# Reading a Nanobody Interface on Ribonuclease Z

The target is ribonuclease Z from a Flavobacteriales bacterium, possibly just one domain of it.

Target sequence: MKCTKTSSATIVEPKKQSITEIFTDFKIIYDDIATNNIILNLSHLENINNKNLSLFSKLIKKHKKNKKSFVLIVNETYLNKLSDEITAAPTLTEAKDLVEMEEIERDLGF

Starting nanobody, numbered sequentially along the chain: QVQLVESGGGLVQVGGSLRLSCVVSGSLFRYFSVGWYRQAPGKRREMVADISTKGITDYAGSVKGRFTISRDNAKKTSYLQMNNVKPEDTGVYYCRLERLISYWGQGTQVTVSS

Backbone model:
């Protein structure tokens, strides 16, 4: 699992793994990146839905409560099916822009 | 930076049709709900139609069955199709992007003549 730190977020790039294996490895590293905005790249996974993403629900809620962004990259075909609790983007570029928009919103008191 | 440009306004005869467009700059259009509002002279700005990020629509009673809101996330555009227009549809039509912060366009004039 590769982590790339940028000025706006830590970008987490899983290897070829199942979503369960990704979650297991992500939990191991989470405390090391918990103070940063997080972009988790799941764009290689097929059949993304609310059920398989529920594995991440607790960490996502905790991270957002600590005033940090948690954005998933998923293939565009799955985006409209996801619940509002999951912040997702189809590309890394859009994910970065979304993190920046959320930072502006937080700076204004939202 | 989010900027909105409405277009498609103009003069239309009673019973006619007109399509308004709202084109949005930037990459984040899909993360906003879109509202169309109108303001007639001497009246408050009122909601006409709304479309959520998931495509769920809502309409003011005065336009239901005559107006259709849509969105195209690839083109970063919302449309308001106005059919069977009435004199009371005359006004300035505004596009609004809504999330935690709202953004407004400059408006486009629609004038319904008999």
């Amino acid at each position: 699992m590769k982590c790339t730190k940028t000025s706006s977020a830590t970008i987490v790039e899983p290897k070829k793994q199942s979503i369960t294996e990704i979650f297991t490895d992500f939990k191991i590293i989470y405390d090391d990146i918990a103070t940063n905005n997080i972009i988790l790249n799941l764009s290689h996974l097929e059949n993304i839905n609310n059920k398989n993403l529920s594995l991440f629900s607790k960490l996502i809620k905790k991270h957002k409560k600590n005033k940090k962004s948690f954005v998933l990259i998923v293939n565009e075909t799955y985006l409209n099916k996801l619940s509002d609790e999951i912040t997702a983007a189809p590309t890394l570029t859009e994910a970065k822009d979304l993190v920046e928009m959320e930072e502006i919103e937080r700076d204004l008191g939202f | 930076q989010v900027q909105l440009v409405e277009s498609g306004g103009g003069l239309v005869q009673v019973g006619g049709s007109l399509r308004l467009s709202c084109v949005v700059s930037g990459s984040l259009f899909r993360y906003f709900s879109v509202g169309w509002y109108r303001q007639a002279p001497g009246k408050r700005r009122e909601m006409v139609a709304d479309i959520s990020t998931k495509g769920i629509t809502d309409y003011a009673g005065s336009v239901k069955g005559r107006f259709t809101i849509s969105r195209d996330n690839a083109k970063k555009t919302s449309y308001l199709q106005m059919n069977n227009v009435k004199p009371e549809d005359t006004g300035v039509y505004y596009c609004r992007l809504e999330r935690l912060i709202s953004y407004w366009g400059q408006g486009t004039q629609v004038t319904v003549s008999s």

The structures and the binding effects described here are all computed predictions; none of them has been measured.

## CDR1, positions 27 and 30

The first mutant is Ser27Lys/Arg30Leu. Relative to the reference, which for now is the starting nanobody, it is predicted to weaken the association with the target by a large margin. In the reference, Ser27 hydrogen-bonds to the target's Asp97, while Arg30 forms salt bridges with Glu76 and Glu94 and lies against Leu79. The model cannot place the mutant with confidence, so there are no new contacts to compare. A plausible reason is that leucine has no charge to offer two glutamates, though the paired change at 27 keeps this from being certain. The reference stays as it is.

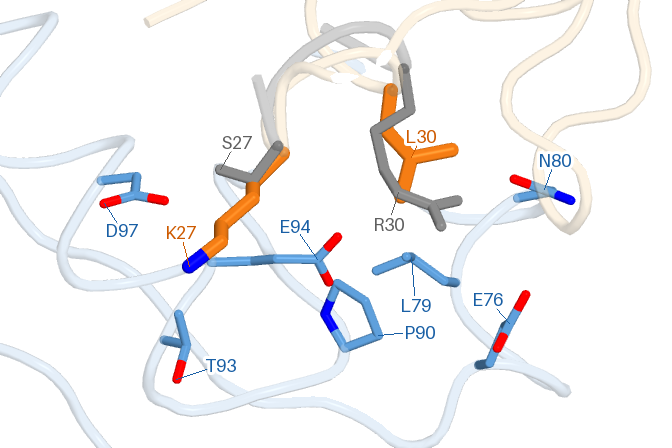
Ser27Lys and Arg30Leu beside target residues Glu76, Leu79, Glu94 and Asp97, with the old side chains gray, the new ones orange and the target's residues blue. The close-ups each come from a single predicted structure, whose polar contacts are dashed; the text counts only contacts that most of the models share.

## Positions 31, 32 and 100

The next mutant is Tyr31Lys/Phe32Arg/Leu100Ala. If these three mutations are engineered into the binder, the target is predicted to find it a much looser partner. Tyr31 starts out hydrogen-bonded to Glu94 and to the backbone of Ala88, and it also rests on Ala89 and Leu98. Phe32 covers Met101, and Leu100, in CDR3, sits against Glu105 and Phe110. No reliable pose emerges for the mutant. The changes take away two aromatic rings and most of a greasy side chain, which probably costs nonpolar contact, but the three effects cannot be separated. The reference is kept.

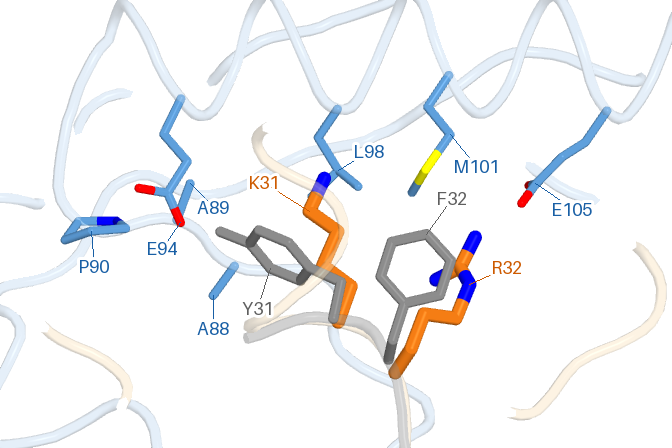
Tyr31Lys and Phe32Arg, laid onto the earlier design's pose, near target residues Ala88, Ala89, Glu94, Leu98 and Met101.

Two of those positions change again in Tyr31Phe/Leu100Arg. Under this pair, binding to the target is predicted to be better, and the mutant becomes the new reference. Phe31 gives up both hydrogen bonds but still lies on Ala89 and Leu98. Arg100 keeps Leu100's contacts with Glu105 and Phe110 and adds a salt bridge to Glu105. Arg30 no longer touches Leu79. The likeliest gain is the new positive charge beside an acidic residue, yet the mutations arrive together, so neither can claim the improvement.

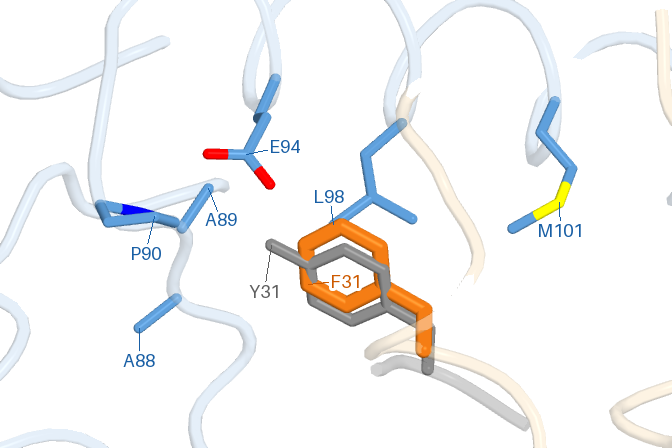
Tyr31Phe beside target residues Ala88, Ala89, Glu94 and Leu98.

## Leu28 and Lys54

Leu28Gln/Lys54Arg touches CDR1 and CDR2 at once. The variant's predicted affinity probably sinks far below the reference, which is not replaced. Leu28 nestles against Asp97, Leu98 and Met101 on the target, and Lys54 hydrogen-bonds to the backbone of Asn80 and Leu82. The mutant's own contacts can't be read, because its pose is not trustworthy. Glutamine is a more polar neighbor for Leu98 and Met101, which may be part of the problem. Lys54Arg preserves the positive charge, so charge alone does not explain a penalty there, if there is one.

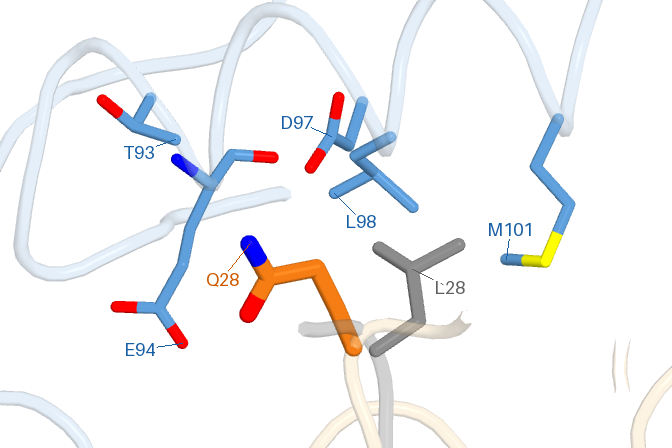
Leu28Gln, laid onto the earlier design's pose, near target residues Asp97, Leu98 and Met101.

## Where CDR1 meets CDR3

Now consider Ser27Tyr/Arg99Ile/Arg100Ile. Once these mutations are in the sequence, affinity is expected to be much lower, and the reference holds its place. Arg99 begins with salt bridges to Glu102 and Glu105 and contact with Met101, next to Arg100's own salt bridge to Glu105. Ser27 contributes its hydrogen bond to Asp97. The mutant has no dependable modelled pose. Two isoleucines remove two positive charges facing the target's glutamates, a likely though unisolated cause.

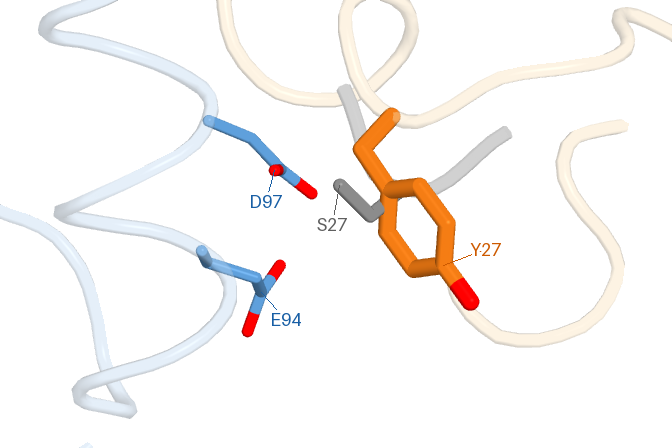
Ser27Tyr, laid onto the earlier design's pose, near target residues Glu94 and Asp97.

Arg30Lys/Arg99His makes gentler-looking swaps in the same two loops. It leaves the binder's predicted hold on the target, versus the reference, far looser, so nothing is carried forward. Arg30 pairs with Glu76 and Glu94 and leans on Pro90; Arg99 pairs with Glu102 and Glu105 and touches Met101. What replaces these contacts is unknown, since the mutant is not placed confidently. Lysine keeps a full positive charge, whereas histidine is often neutral, so weaker pairing at 99 is one possible reason. The data cannot say which mutation matters more.

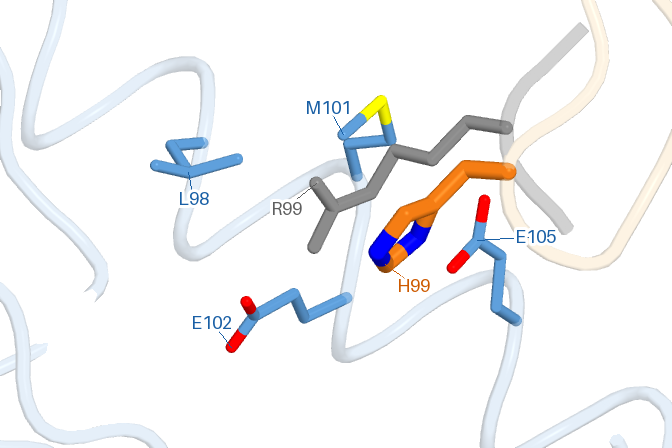
Arg99His beside target residues Met101, Glu102 and Glu105.

Phe32Met/Arg100Lys also spans CDR1 and CDR3. Relative to the reference, it is not predicted to alter the association with the target noticeably, and the reference is retained. Phe32 loses its contact with Met101, as Met32 finds no steady partner on the target. Lys100 still lies against Glu105 and Phe110, but Arg100's salt bridge is gone. Elsewhere, Phe31 reaches Glu94, Arg99 rests on Glu102, and Lys54 trades its contact with Asn80 for a salt bridge to Asp84. These gains may offset the losses, helped by lysine's keeping a positive charge near Glu105.

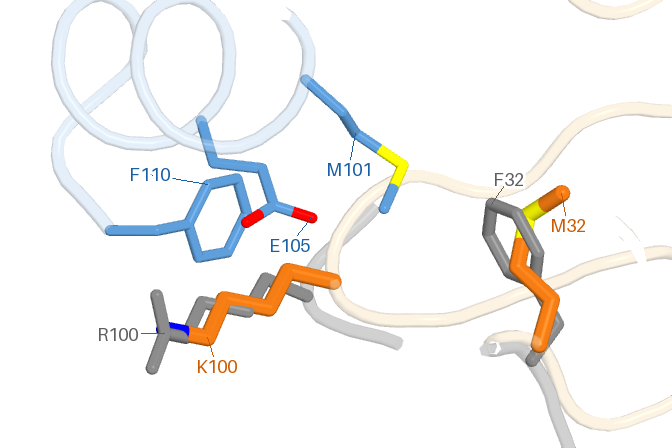
Phe32Met and Arg100Lys beside target residues Met101, Glu105 and Phe110.

Ser27Ile/Arg30Tyr returns to two CDR1 positions. If the pair is engineered into the binder, the target is predicted to find it a far looser partner, and the mutant is set aside. The hydrogen bond from Ser27 to Asp97 and the salt bridges from Arg30 to Glu76 and Glu94 are what the reference has at stake. The modelled complex is too uncertain to show what takes their place. Neither isoleucine nor tyrosine brings a positive charge to this acidic patch, which fits the result without proving the cause.

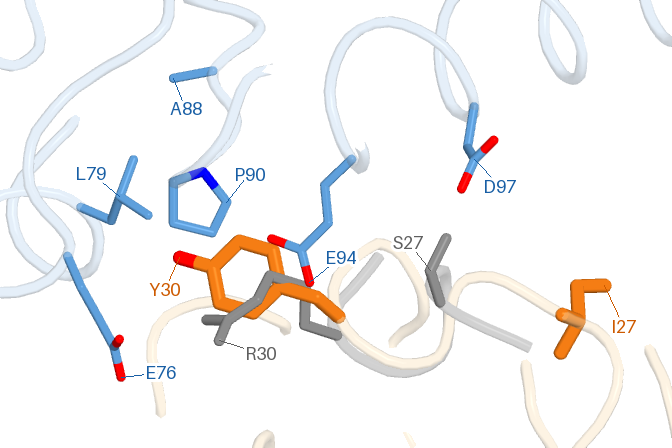
Ser27Ile and Arg30Tyr beside target residues Glu76, Pro90, Glu94 and Asp97.

## The arginine pair in CDR3

Arg99Tyr/Arg100Gln changes both neighboring arginines. Under these mutations, binding to the target is predicted to be worse, and the reference remains in place. This time the contacts are visible. Tyr99 covers Leu98, Met101 and Glu102 and hydrogen-bonds to Glu102, but both of Arg99's salt bridges disappear. Gln100 only grazes Glu105 and Phe110, without the salt bridge. The binder's Tyr103 gains a hydrogen bond to Glu105, while its Ile101 loses Leu108. The extra aromatic contact apparently does not make up for the two lost positive charges.

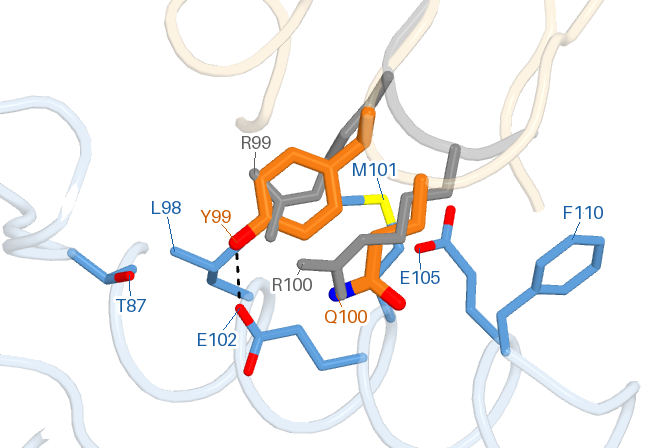
Arg99Tyr and Arg100Gln beside target residues Leu98, Met101, Glu102, Glu105 and Phe110.

## CDR1 and CDR2 along the acidic edge

Ser27Lys/Phe31Val/Thr53Lys combines mutations in two loops. The variant's predicted affinity probably rises above the reference, and this mutant takes over as the new one. Lys27 forms a salt bridge with Asp97 where Ser27 made a hydrogen bond. Val31 touches Glu94, Leu98 and Met101 only lightly, giving up Phe31's contacts with Ala89 and Leu98. Lys53 lightly meets Asn80 and Asp84, where Thr53 had no steady contact.

The neighbors shift as well. Leu28 adds Glu94, Lys54 gains a salt bridge to Asp84, and Arg30 hydrogen-bonds to the backbone of Ala88 while losing Glu76 and Pro90. Added positive charge near the target's aspartates is a reasonable explanation, but the three mutations are not tested apart.

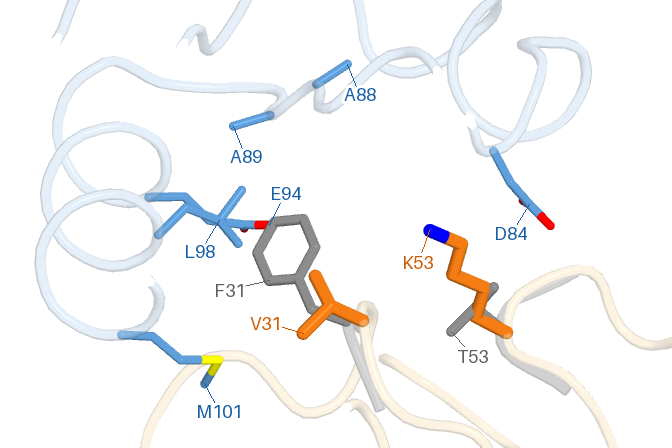
Phe31Val and Thr53Lys beside target residues Asp84, Ala89, Glu94, Leu98 and Met101.

Leu28Ile/Arg30Ser works from that new reference. Once both mutations are in the sequence, affinity is expected to be much lower, so they are not kept. Ile28 still lies against Glu94, Leu98 and Met101, though not Asp97. Ser30 merely brushes Pro90 and Glu94, in place of Arg30's salt bridge to Glu94, hydrogen bond to the Ala88 backbone and contact with Leu79. Lys27 also loses its hold on Asp97. Serine is short and uncharged, so the loss at 30 looks the more serious, although the pair was tested as one.

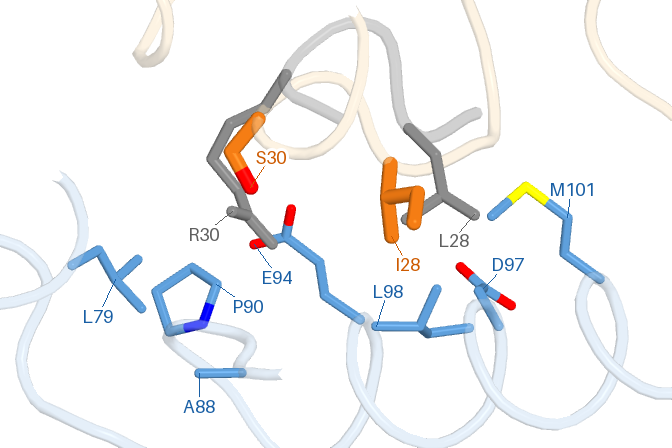
Leu28Ile and Arg30Ser beside target residues Leu79, Ala88, Glu94, Asp97, Leu98 and Met101.

Arg30Ser appears again in Arg30Ser/Phe32Ile/Lys54Thr. This mutant leaves the binder's predicted hold on the target, versus the reference, much looser, and it goes no further. Besides Arg30's contacts, the reference has Phe32 on Met101 and Lys54 linked to Asp84 and the Leu82 backbone. The mutant's pose is too doubtful to compare. Two positive charges vanish beside acidic residues, which probably hurts, while the share due to Phe32Ile stays unknown.

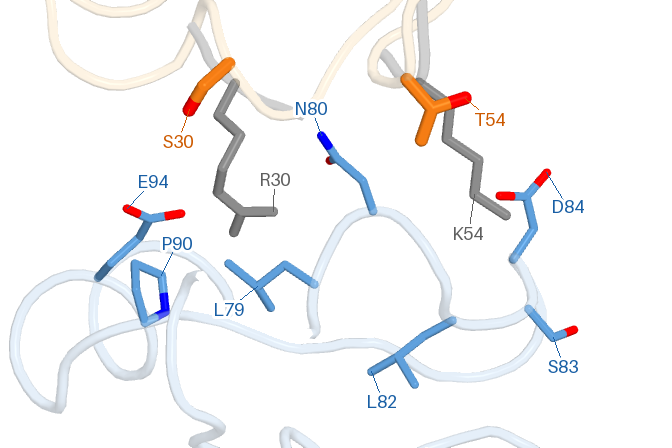
Arg30Ser and Lys54Thr, laid onto the earlier design's pose, near target residues Leu79, Leu82, Asp84 and Glu94.

## Position 32 and its neighbors

Phe32Arg/Arg99Glu/Arg100Tyr rearranges charge across CDR1 and CDR3. Relative to the reference, it is predicted to weaken the association with the target severely, and the reference survives. Arg99 normally pairs with Glu102 and Glu105, and Arg100 with Glu105. No firm pose is available for the mutant. Putting a glutamate at 99 sets negative charge facing negative charge, so repulsion is a fair inference, with the other two mutations possibly adding to it.

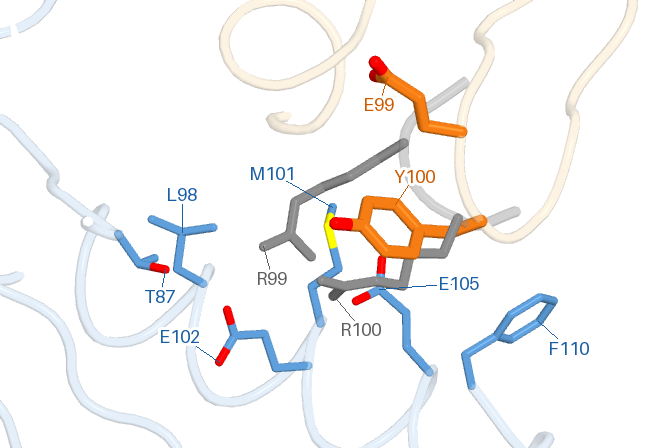
Arg99Glu and Arg100Tyr, laid onto the earlier design's pose, near target residues Met101, Glu102, Glu105 and Phe110.

Leu28Lys/Phe32Leu/Lys53Pro follows. If it is engineered into the binder, the target is predicted to find it a far looser partner, and the reference is unchanged. Leu28 currently sits among Glu94, Asp97, Leu98 and Met101, Phe32 covers Met101, and Lys53 lightly touches Asn80 and Asp84. The replacement contacts cannot be resolved. Lysine could in principle meet the acids around Leu28, but it suits Leu98 and Met101 less well. Which mutation does the damage remains open.

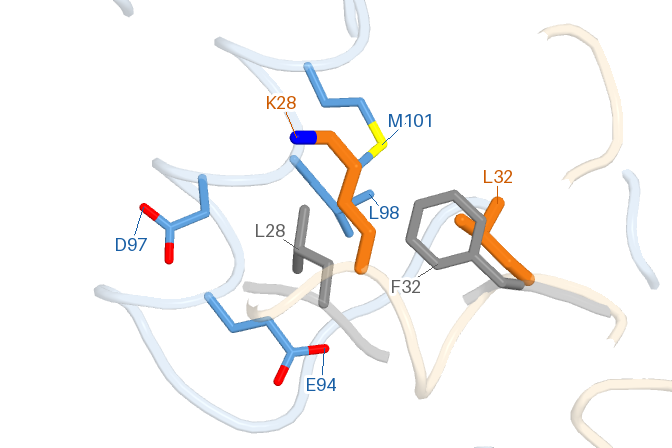
Leu28Lys and Phe32Leu, laid onto the earlier design's pose, near target residues Glu94, Asp97, Leu98 and Met101.

Arg30His/Arg99Tyr revisits two arginines. Under this pair, binding to the target is predicted to be far worse, and the reference stands. His30 keeps the hydrogen bond to the Ala88 backbone and touches Ala89, but the salt bridge to Glu94 is lost. Tyr99 again covers Leu98, Met101 and Glu102 and hydrogen-bonds to Glu102, without Arg99's salt bridges.

The surroundings move too. Lys27 loses its salt bridge to Asp97, and Ile101 loses Leu108. Arg100 leaves Phe110 for Glu102, ending up close to the target's Arg106, a like charge. Fewer opposite-charge pairs offer the simplest explanation.

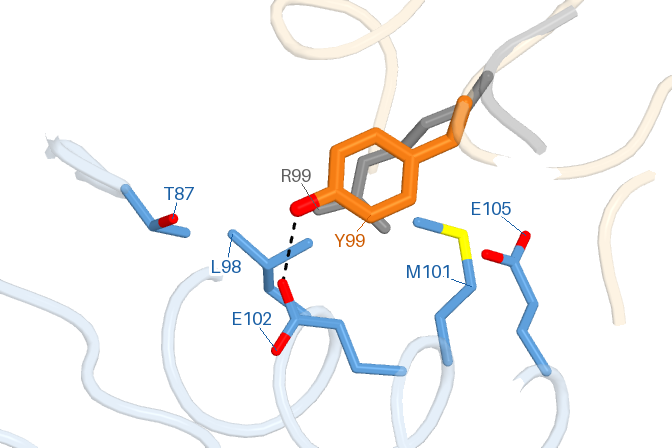
Arg99Tyr beside target residues Leu98, Met101, Glu102 and Glu105.

Lys27Gln/Phe32His alters two CDR1 residues. The variant's predicted affinity probably sinks far below the reference, which again is kept. Lys27 holds Asp97 through a salt bridge, and Phe32 rests on Met101. The mutant has no well-supported pose. Glutamine cannot supply lysine's charge, and histidine is more polar than phenylalanine; either could contribute, and nothing here separates them.

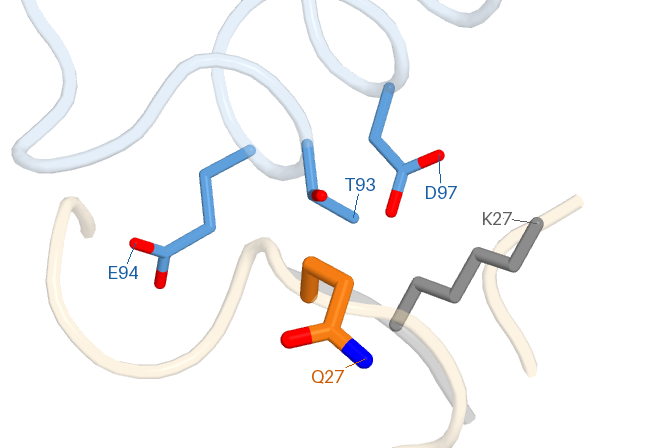
Lys27Gln beside target residues Glu94 and Asp97.

## The best design

The best design overall is therefore the Ser27Lys/Phe31Val/Thr53Lys mutant, which also carries Leu100Arg from the earlier improvement. It is predicted to bind far better than the starting nanobody, with only moderate confidence in its modelled interface.

Final sequence: QVQLVESGGGLVQVGGSLRLSCVVSGKLFRVFSVGWYRQAPGKRREMVADISKKGITDYAGSVKGRFTISRDNAKKTSYLQMNNVKPEDTGVYYCRLERRISYWGQGTQVTVSS

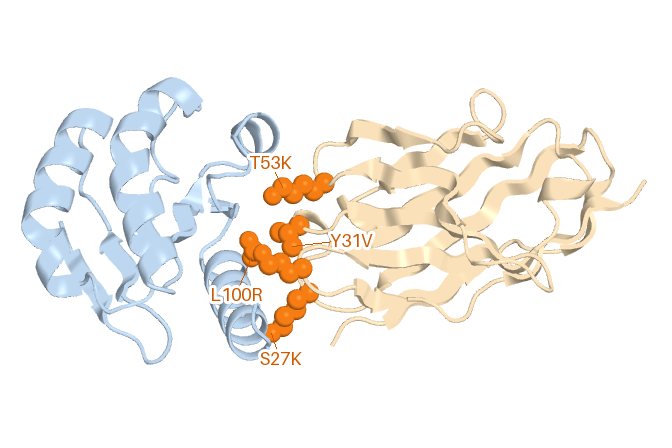
The whole final complex, with the target pale blue, the binder pale orange and the side chains that differ from the start shown as orange spheres.

## What this target wants from a binder

The predictions favor a positively charged binder surface around a small greasy core. The target offers Asp84, Glu94, Asp97, Glu102 and Glu105 as acidic partners, with Leu98, Met101 and Phe110 supplying nonpolar contact.

Arginine at 30 and 99 looks most worth keeping. Every mutant that replaces either one is predicted to be worse, even with lysine at 30 or a well-packed tyrosine at 99, though each also carries another mutation. At 100, arginine appears in the better designs and lysine holds level in its pair; alanine, isoleucine, glutamine and tyrosine all occur in losing combinations.

Lysine at 27 can reach Asp97, and it belongs to the best design, although it also appears in a losing pair with Arg30Leu. Lysines at 53 and 54 suit the neighborhood of Asp84, but the evidence for each is indirect.

For the greasy core, the predictions favor leucine at 28 and phenylalanine at 32. Methionine at 32 is tolerated in one pair, so the ring may not be essential. Position 31 is more forgiving: phenylalanine and then valine both occur in improved designs, while lysine occurs in a poor one.

The things to avoid are removing positive charge near the glutamates, placing negative charge at 99, and putting polar or charged side chains at 28 or 32. Because the mutations were always tested in groups, these are leanings, and single mutants would be the way to sharpen them.